# Editing a minibinder against a phage head-to-tail stopper

Target, the Caudoviricetes head-to-tail stopper (possibly one domain of it): MLPSFADSTVLRVRPTWSRDARNNKVPDYGPAVPRVPLPGCHVEPGASLEVMGGVGDRFGGRDSVSIRWTVFAPPGVDVVATDAIELEDGVLYQVNGEPMRFKSPTGALSHVLFTLIDWK

Starting binder, 92 residues: SESLKSLFERLRAADPNSPEFDRLAAEIARRRRGLVDPENRADLKEIVGDHPDFDFLVSILQNPFLSIGIIRSRIRDFAEHLRKEEAERRRQ

This is the structural model for those sequences.
């Protein structure tokens, strides 16, 4: 069951891998790599004020600044830490770590949560 | 100001598709840190009932990565889900 607020489609970019002149694995996220639509997502700017705990300004309050977007996605969404996400603005963002996959016992509240950071 | 228990009780009485429900759910979302208190969790459990997803619901409400807007919407969706389950039980 999709949440009632899930109204965005984001584009997943799964890199292709090659080797550079020094035989290092290098990911390619360029325009030739398929953009796969992931429907039913909700995208919000940055980390919420709840992440800052209302006291973030006492410790500089800067933890949320590096996170550009939070994505709430349907259960089973095919996103991994090495993927990139292109949003409606046409900008490519880096997935920040492994997506958090939450499964409720009945499935009614299951979802996936991941964050996006600026490239590099 | 109004207790979390009072908010929970008003939420149960409100139509999940109404603006009043949305306001109450948003206020509960803003005050979700109160759920560290076991008495507030027990009050919520009385409203929700003995449901297999209850502990998961509490974990969602306490998730720092979820915005107030997302939390509010999860509360509404779960309330609608509970009403459908209750209706099915009464038909059986």

The site spanned target strands bearing Glu44, Phe72 and Leu113 and a loop running from Lys103 to Ser110. The binder met it mainly with helices 4 and 5 and the loop between them. All structures and binding changes here were computed from predicted interfaces, not measured. Each variant was built on the best design so far, the incumbent, and compared with it.

## D53E, F65V, S73M and F78N

These edits were examined together, and predicted binding was greatly diminished. Binder Asp53 had hydrogen-bonded to target Thr106, while binder Ser73, Phe78 and Phe65 had met target Phe5, Leu109 and, faintly, Ser48. The variant had no reliable pose. Lengthening the aspartate or making position 78 polar may have hurt, but no edit was isolated.

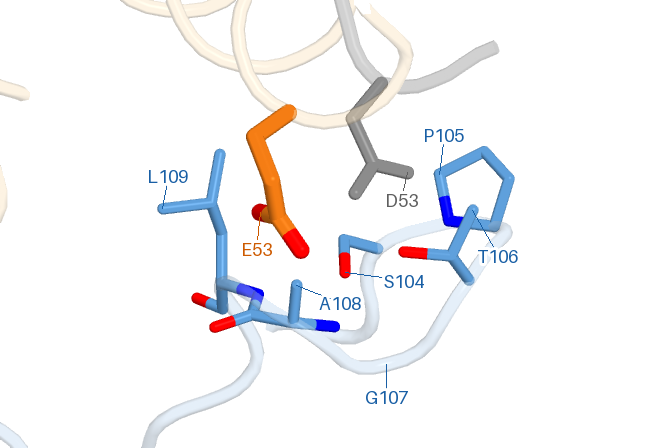
D53E near target Ser104 to Leu109, with the variant overlaid on the earlier pose (old side chain gray, new orange, target residues blue). Each close-up shows one of several predicted models, with close polar atoms joined by dashes; the text follows the consensus of the predictions, so the two can differ.

## R32Q and F65V

Computed against the incumbent, this pair was negative for binding. Binder Arg32, in helix 2, had formed a salt bridge with target Glu50, which neutral glutamine cannot do. Valine also shrank binder position 65 in the connecting loop. With no dependable pose, either edit could have been responsible.

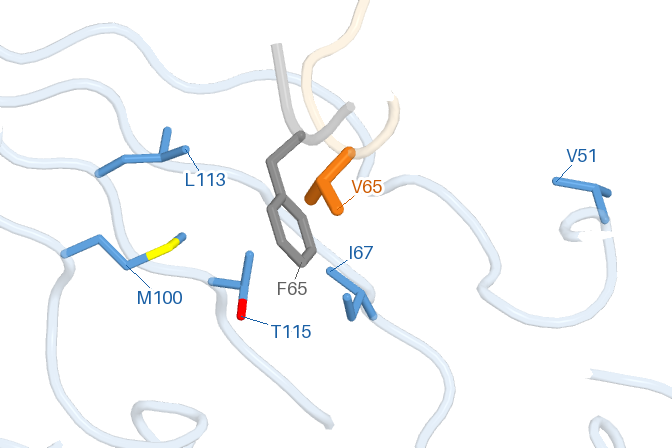
F65V with target Val51, Ile67, Met100, Leu113 and Thr115.

## F65T, I68H, R74Y and H81L

Against the incumbent, this variant roughly tied on predicted affinity. The pose shifted. Binder Tyr74 kept the arginine's contact with target Phe72 but lost its packing and backbone hydrogen bond with target Leu109. Binder Thr65 made no lasting contact, His68 grazed target Leu49 and Met52, and binder Leu81 still met target Ala108. Gains and losses elsewhere may have balanced, and the starting design stayed.

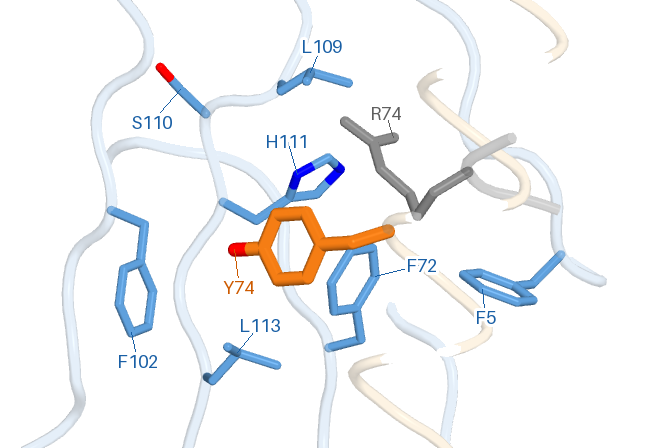
R74Y among target Phe5, Phe72, Phe102, Leu109 and His111.

## D15P, I70M, H81S and E85A

Once evaluated, this variant was predicted to bind more strongly, and it became the incumbent. In helix 5, binder Ile70 had rested on target Glu44 and Phe72. Methionine kept both and also reached target His42 and Thr70, as a longer, flexible side chain can on a strand surface. Binder Ser81 only brushed the target loop, and positions 15 and 85 stayed out of steady contact. Met70 was the likeliest contributor, though it was not tested alone.

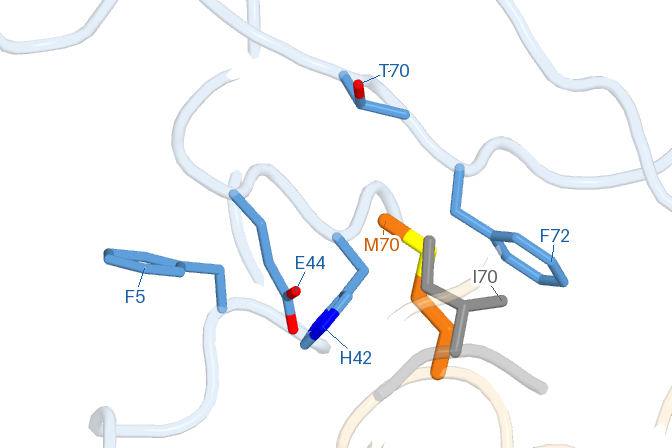
I70M against target Phe5, His42, Glu44, Thr70 and Phe72.

## P64M and R72E

Were the binder to take on these edits, the predicted result would be a large loss of binding. Binder Pro64 had lain against target Val51 and Met52, and its ring may have stiffened the connecting loop. R72E reversed a charge that had no steady target partner. No convincing pose emerged to separate their effects.

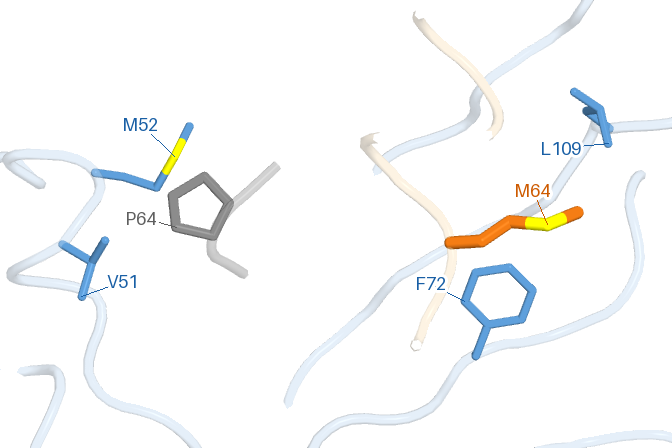
P64M near target Val51, Met52, Phe72 and Leu109, overlaid on the earlier pose.

## Q62L, F65K, G69A and M70Q

This set sharply diminished predicted binding, and its pose was uncertain. Glutamine placed a polar amide where binder Met70 had covered the strands around target Phe72, plausibly a poor exchange. However, binder Phe65 had also been packing against target Leu49 and Met52, and binder Gly69 had skimmed target Glu44. Binder Gln62 had no regular partner.

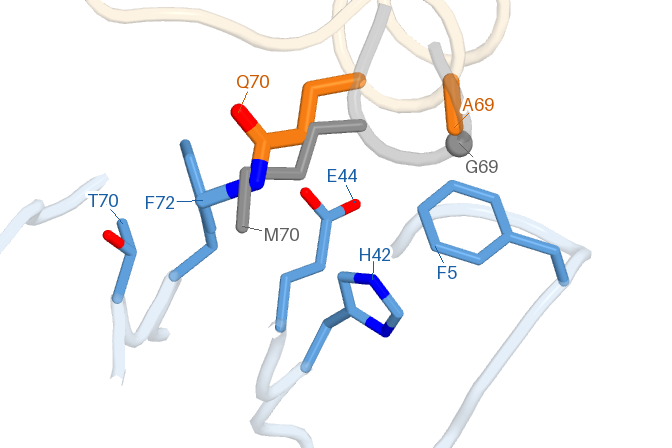
M70Q and G69A beside target Phe5, His42, Glu44, Thr70 and Phe72.

## P15D, F65K, G69A and M70E

The computed outcome for this group was strongly negative for binding, again without a trustworthy pose. P15D restored a starting residue outside the contact surface. Binder Glu70 would bring a negative charge close to target Glu44 and the ring of target Phe72, which seemed unfavorable. Still, this variant shared F65K and G69A with the previous one, so position 70 could not take the blame alone.

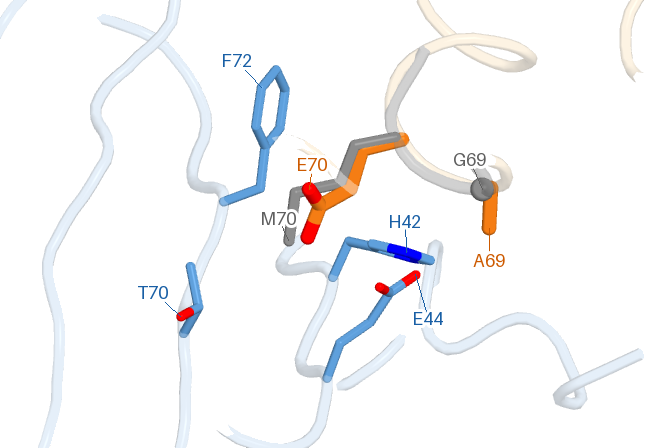
M70E and G69A near target His42, Glu44, Thr70 and Phe72, overlaid on the earlier pose.

## N17D and F65K

Against the incumbent, this variant won on predicted affinity by a wide margin, and both edits were kept. Binder position 65 traded the phenylalanine's contacts with target Leu49 and Met52 for lysine packing against target Glu50. Opposite charges may have helped, although no salt bridge was seen. Binder Ser73 gained hydrogen bonds to target Ser4 and the Phe5 backbone. Binder Asp17 had no steady contact, but an indirect role remained possible. The two preceding losses therefore probably arose from the edits accompanying F65K.

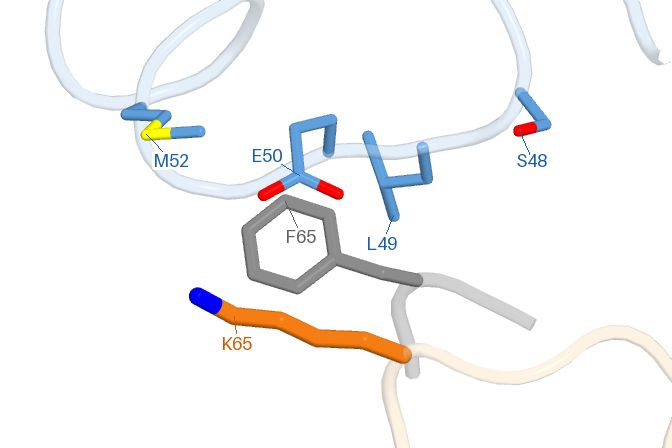
F65K beside target Ser48, Leu49, Glu50 and Met52.

## D53W and M70I

On evaluation, this binder was predicted to bind far more weakly, with no credible pose. Binder Asp53, in helix 4, had hydrogen-bonded to target Ser104 and Thr106, and bulky tryptophan cannot accept those bonds. M70I withdrew the methionine from target Phe5 and Phe72. Since the starting design had accommodated isoleucine, D53W was the stronger suspect.

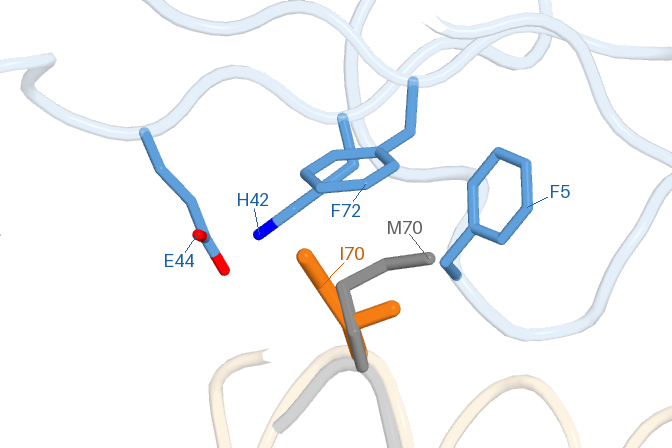
M70I near target Phe5, His42, Glu44 and Phe72, overlaid on the earlier pose.

## R74L

Were the binder to adopt R74L, a large loss of binding would be expected. Binder Arg74 had packed against target Phe5 and hydrogen-bonded to the target Leu109 backbone. Leucine touched target Phe72, Leu109 and His111 but could not form that bond, and binder Ile60 came away from target Leu109. The bond probably mattered in this pose, although the earlier Tyr74 variant had tied without it, with other edits and a shifted pose.

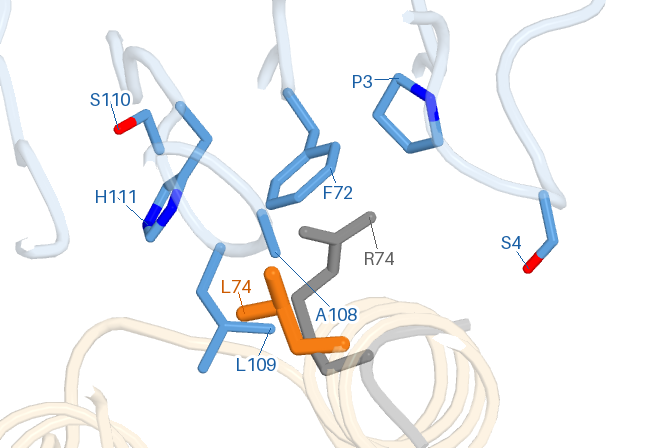
R74L among target Phe72, Ala108, Leu109, Ser110 and His111.

## P52S, F56Y, L57N and S67I

Examined together, these edits greatly weakened predicted binding and left the pose unresolved. Binder Pro52, Phe56 and Leu57 had lined the target loop from Lys103 to Leu109, and each replacement added polarity there. S67I did the reverse, removing a hydroxyl that had bonded to target Glu44. Any of these changes could have contributed.

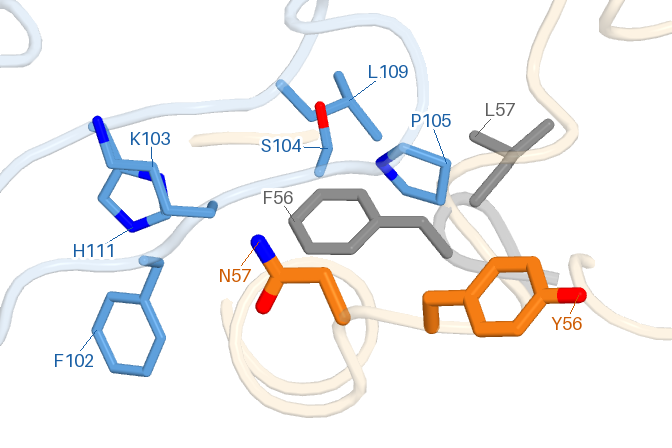
F56Y and L57N beside target Phe102 to Pro105, Leu109 and His111.

## P52N

Computed against the incumbent, P52N was strongly negative for binding. Binder Pro52, just before helix 4, had sat against target Thr106, whereas asparagine only grazed target Pro105 and Thr106. Binder Ser73 also lost its hydrogen bonds to target Ser4 and Phe5. The proline ring probably supplied both a snug contact and a rigid entry into the helix.

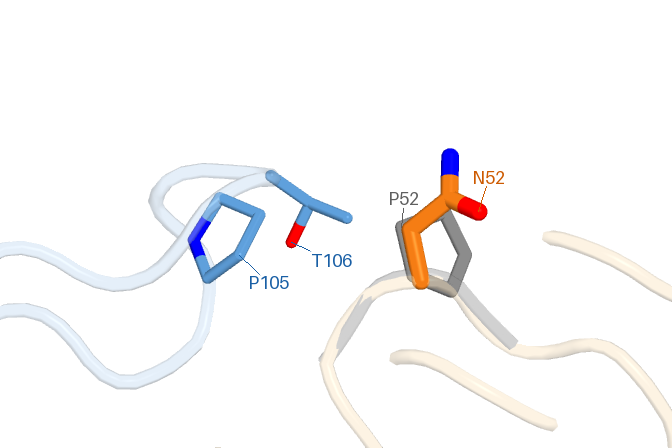
P52N beside target Pro105 and Thr106.

## S73Y

Against the incumbent, the S73Y variant lost heavily on predicted affinity. Binder Ser73 had nestled against target Phe5, hydrogen-bonding to its backbone and to target Ser4. Tyrosine gave no reliable pose. Its ring may have been too large for this close approach, which would also fit the earlier loss in the variant containing S73M.

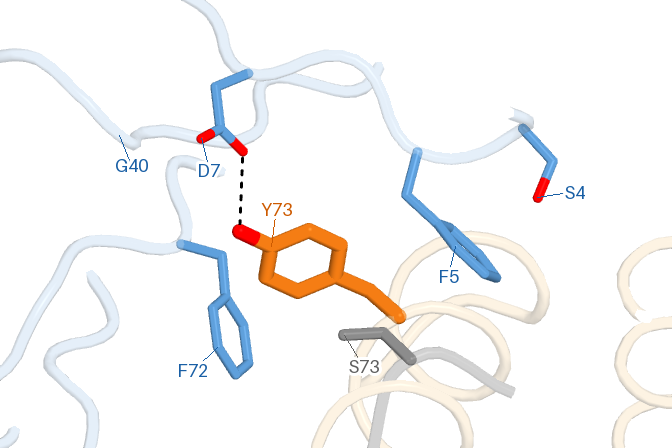
S73Y near target Ser4, Phe5, Asp7, Gly40 and Phe72.

## P52G, D77E, F78Y and K84I

When evaluated, this variant was predicted to bind much more weakly and could not be placed with confidence. Binder Asp77 had hydrogen-bonded to target Ser4, binder Phe78 had covered target Leu109, and binder Lys84 had brushed target Met1. Losing binder Pro52 had already been costly on its own, so the result said little about the three helix 5 edits.

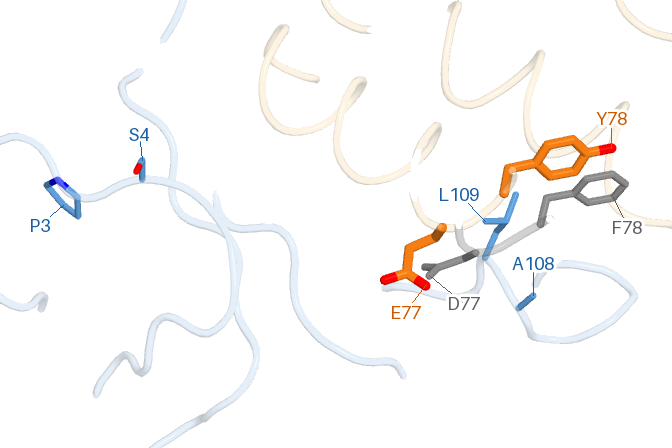
D77E and F78Y near target Pro3, Ser4, Ala108 and Leu109.

## G69M

Were the binder to take on G69M, the predicted result would be improved binding, so the edit was carried forward. Binder Gly69 had no steady contact, and methionine lightly touched target Phe5, His42 and Glu44. Binder Met70 gained target His42, while binder Lys65 and Leu66 gained target Met100 and Leu113. The hydrogen bonds from binder Ser73 disappeared, so they were apparently dispensable. Broader packing, and perhaps a steadier helix 5 without glycine, could explain the gain.

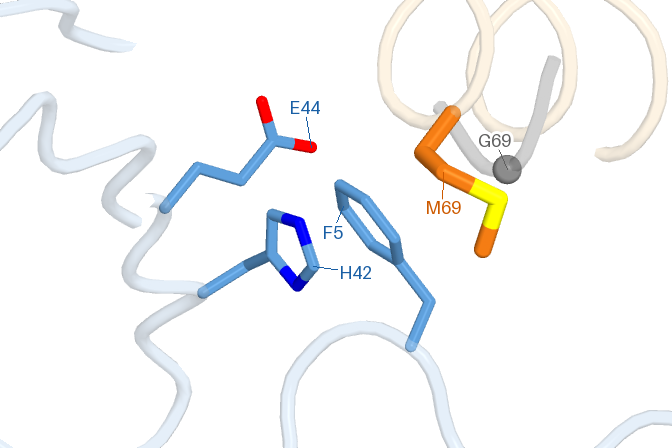
G69M beside target Phe5, His42 and Glu44.

## L57D and M69R

This pair greatly diminished predicted binding, and no dependable pose was found. Aspartate put a charge where binder Leu57 had packed against target Leu109, a likely penalty beside a hydrophobic side chain. Arginine replaced the lightly engaged binder Met69 near target Phe5, His42 and Glu44, but its own effect remained unknown.

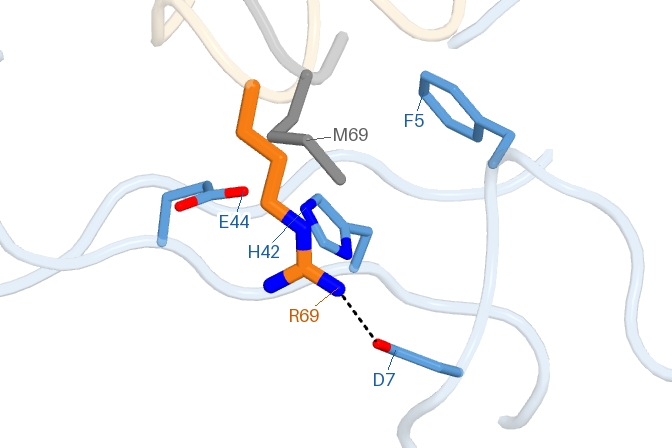
M69R near target Phe5, Asp7, His42 and Glu44.

## The resulting design

The best design carried D15P, N17D, F65K, G69M, I70M, H81S and E85A. It was predicted to bind far better than the start, with a confidently modelled interface.

Final sequence: SESLKSLFERLRAAPPDSPEFDRLAAEIARRRRGLVDPENRADLKEIVGDHPDFDFLVSILQNPKLSIMMIRSRIRDFAESLRKAEAERRRQ

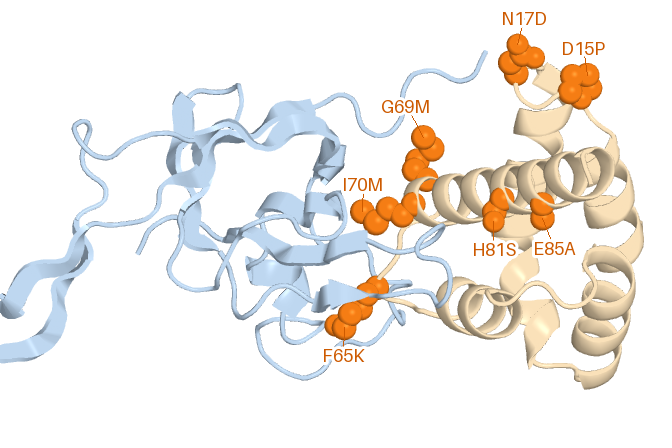
The whole final complex, with the target pale blue, the binder pale orange and side chains that differ from the start as orange spheres.

## What the predictions favored

On the target loop, the predictions favored hydrophobic cover for Leu109 from binder Phe56, Leu57, Ile60 and Phe78, with binder Arg74 bonding to its backbone. Target Ser104 and Thr106 suited the short carboxylate of binder Asp53, with binder Pro52 packed against Thr106.

On the target strands, they favored flexible nonpolar side chains: binder Met70 spread across the surface around target Phe72, with binder Met69 beside it. Binder Leu66 covered target Leu113, binder Ser67 bonded to target Glu44, and binder position 65 did best as lysine, ending against target Met100.

The clearest changes to avoid, each tested alone, were asparagine at binder position 52, tyrosine at 73 and leucine at 74. Larger residues at 53 and polar or charged ones at 57, 70 and 78 also looked unfavorable, though only in combination with other edits.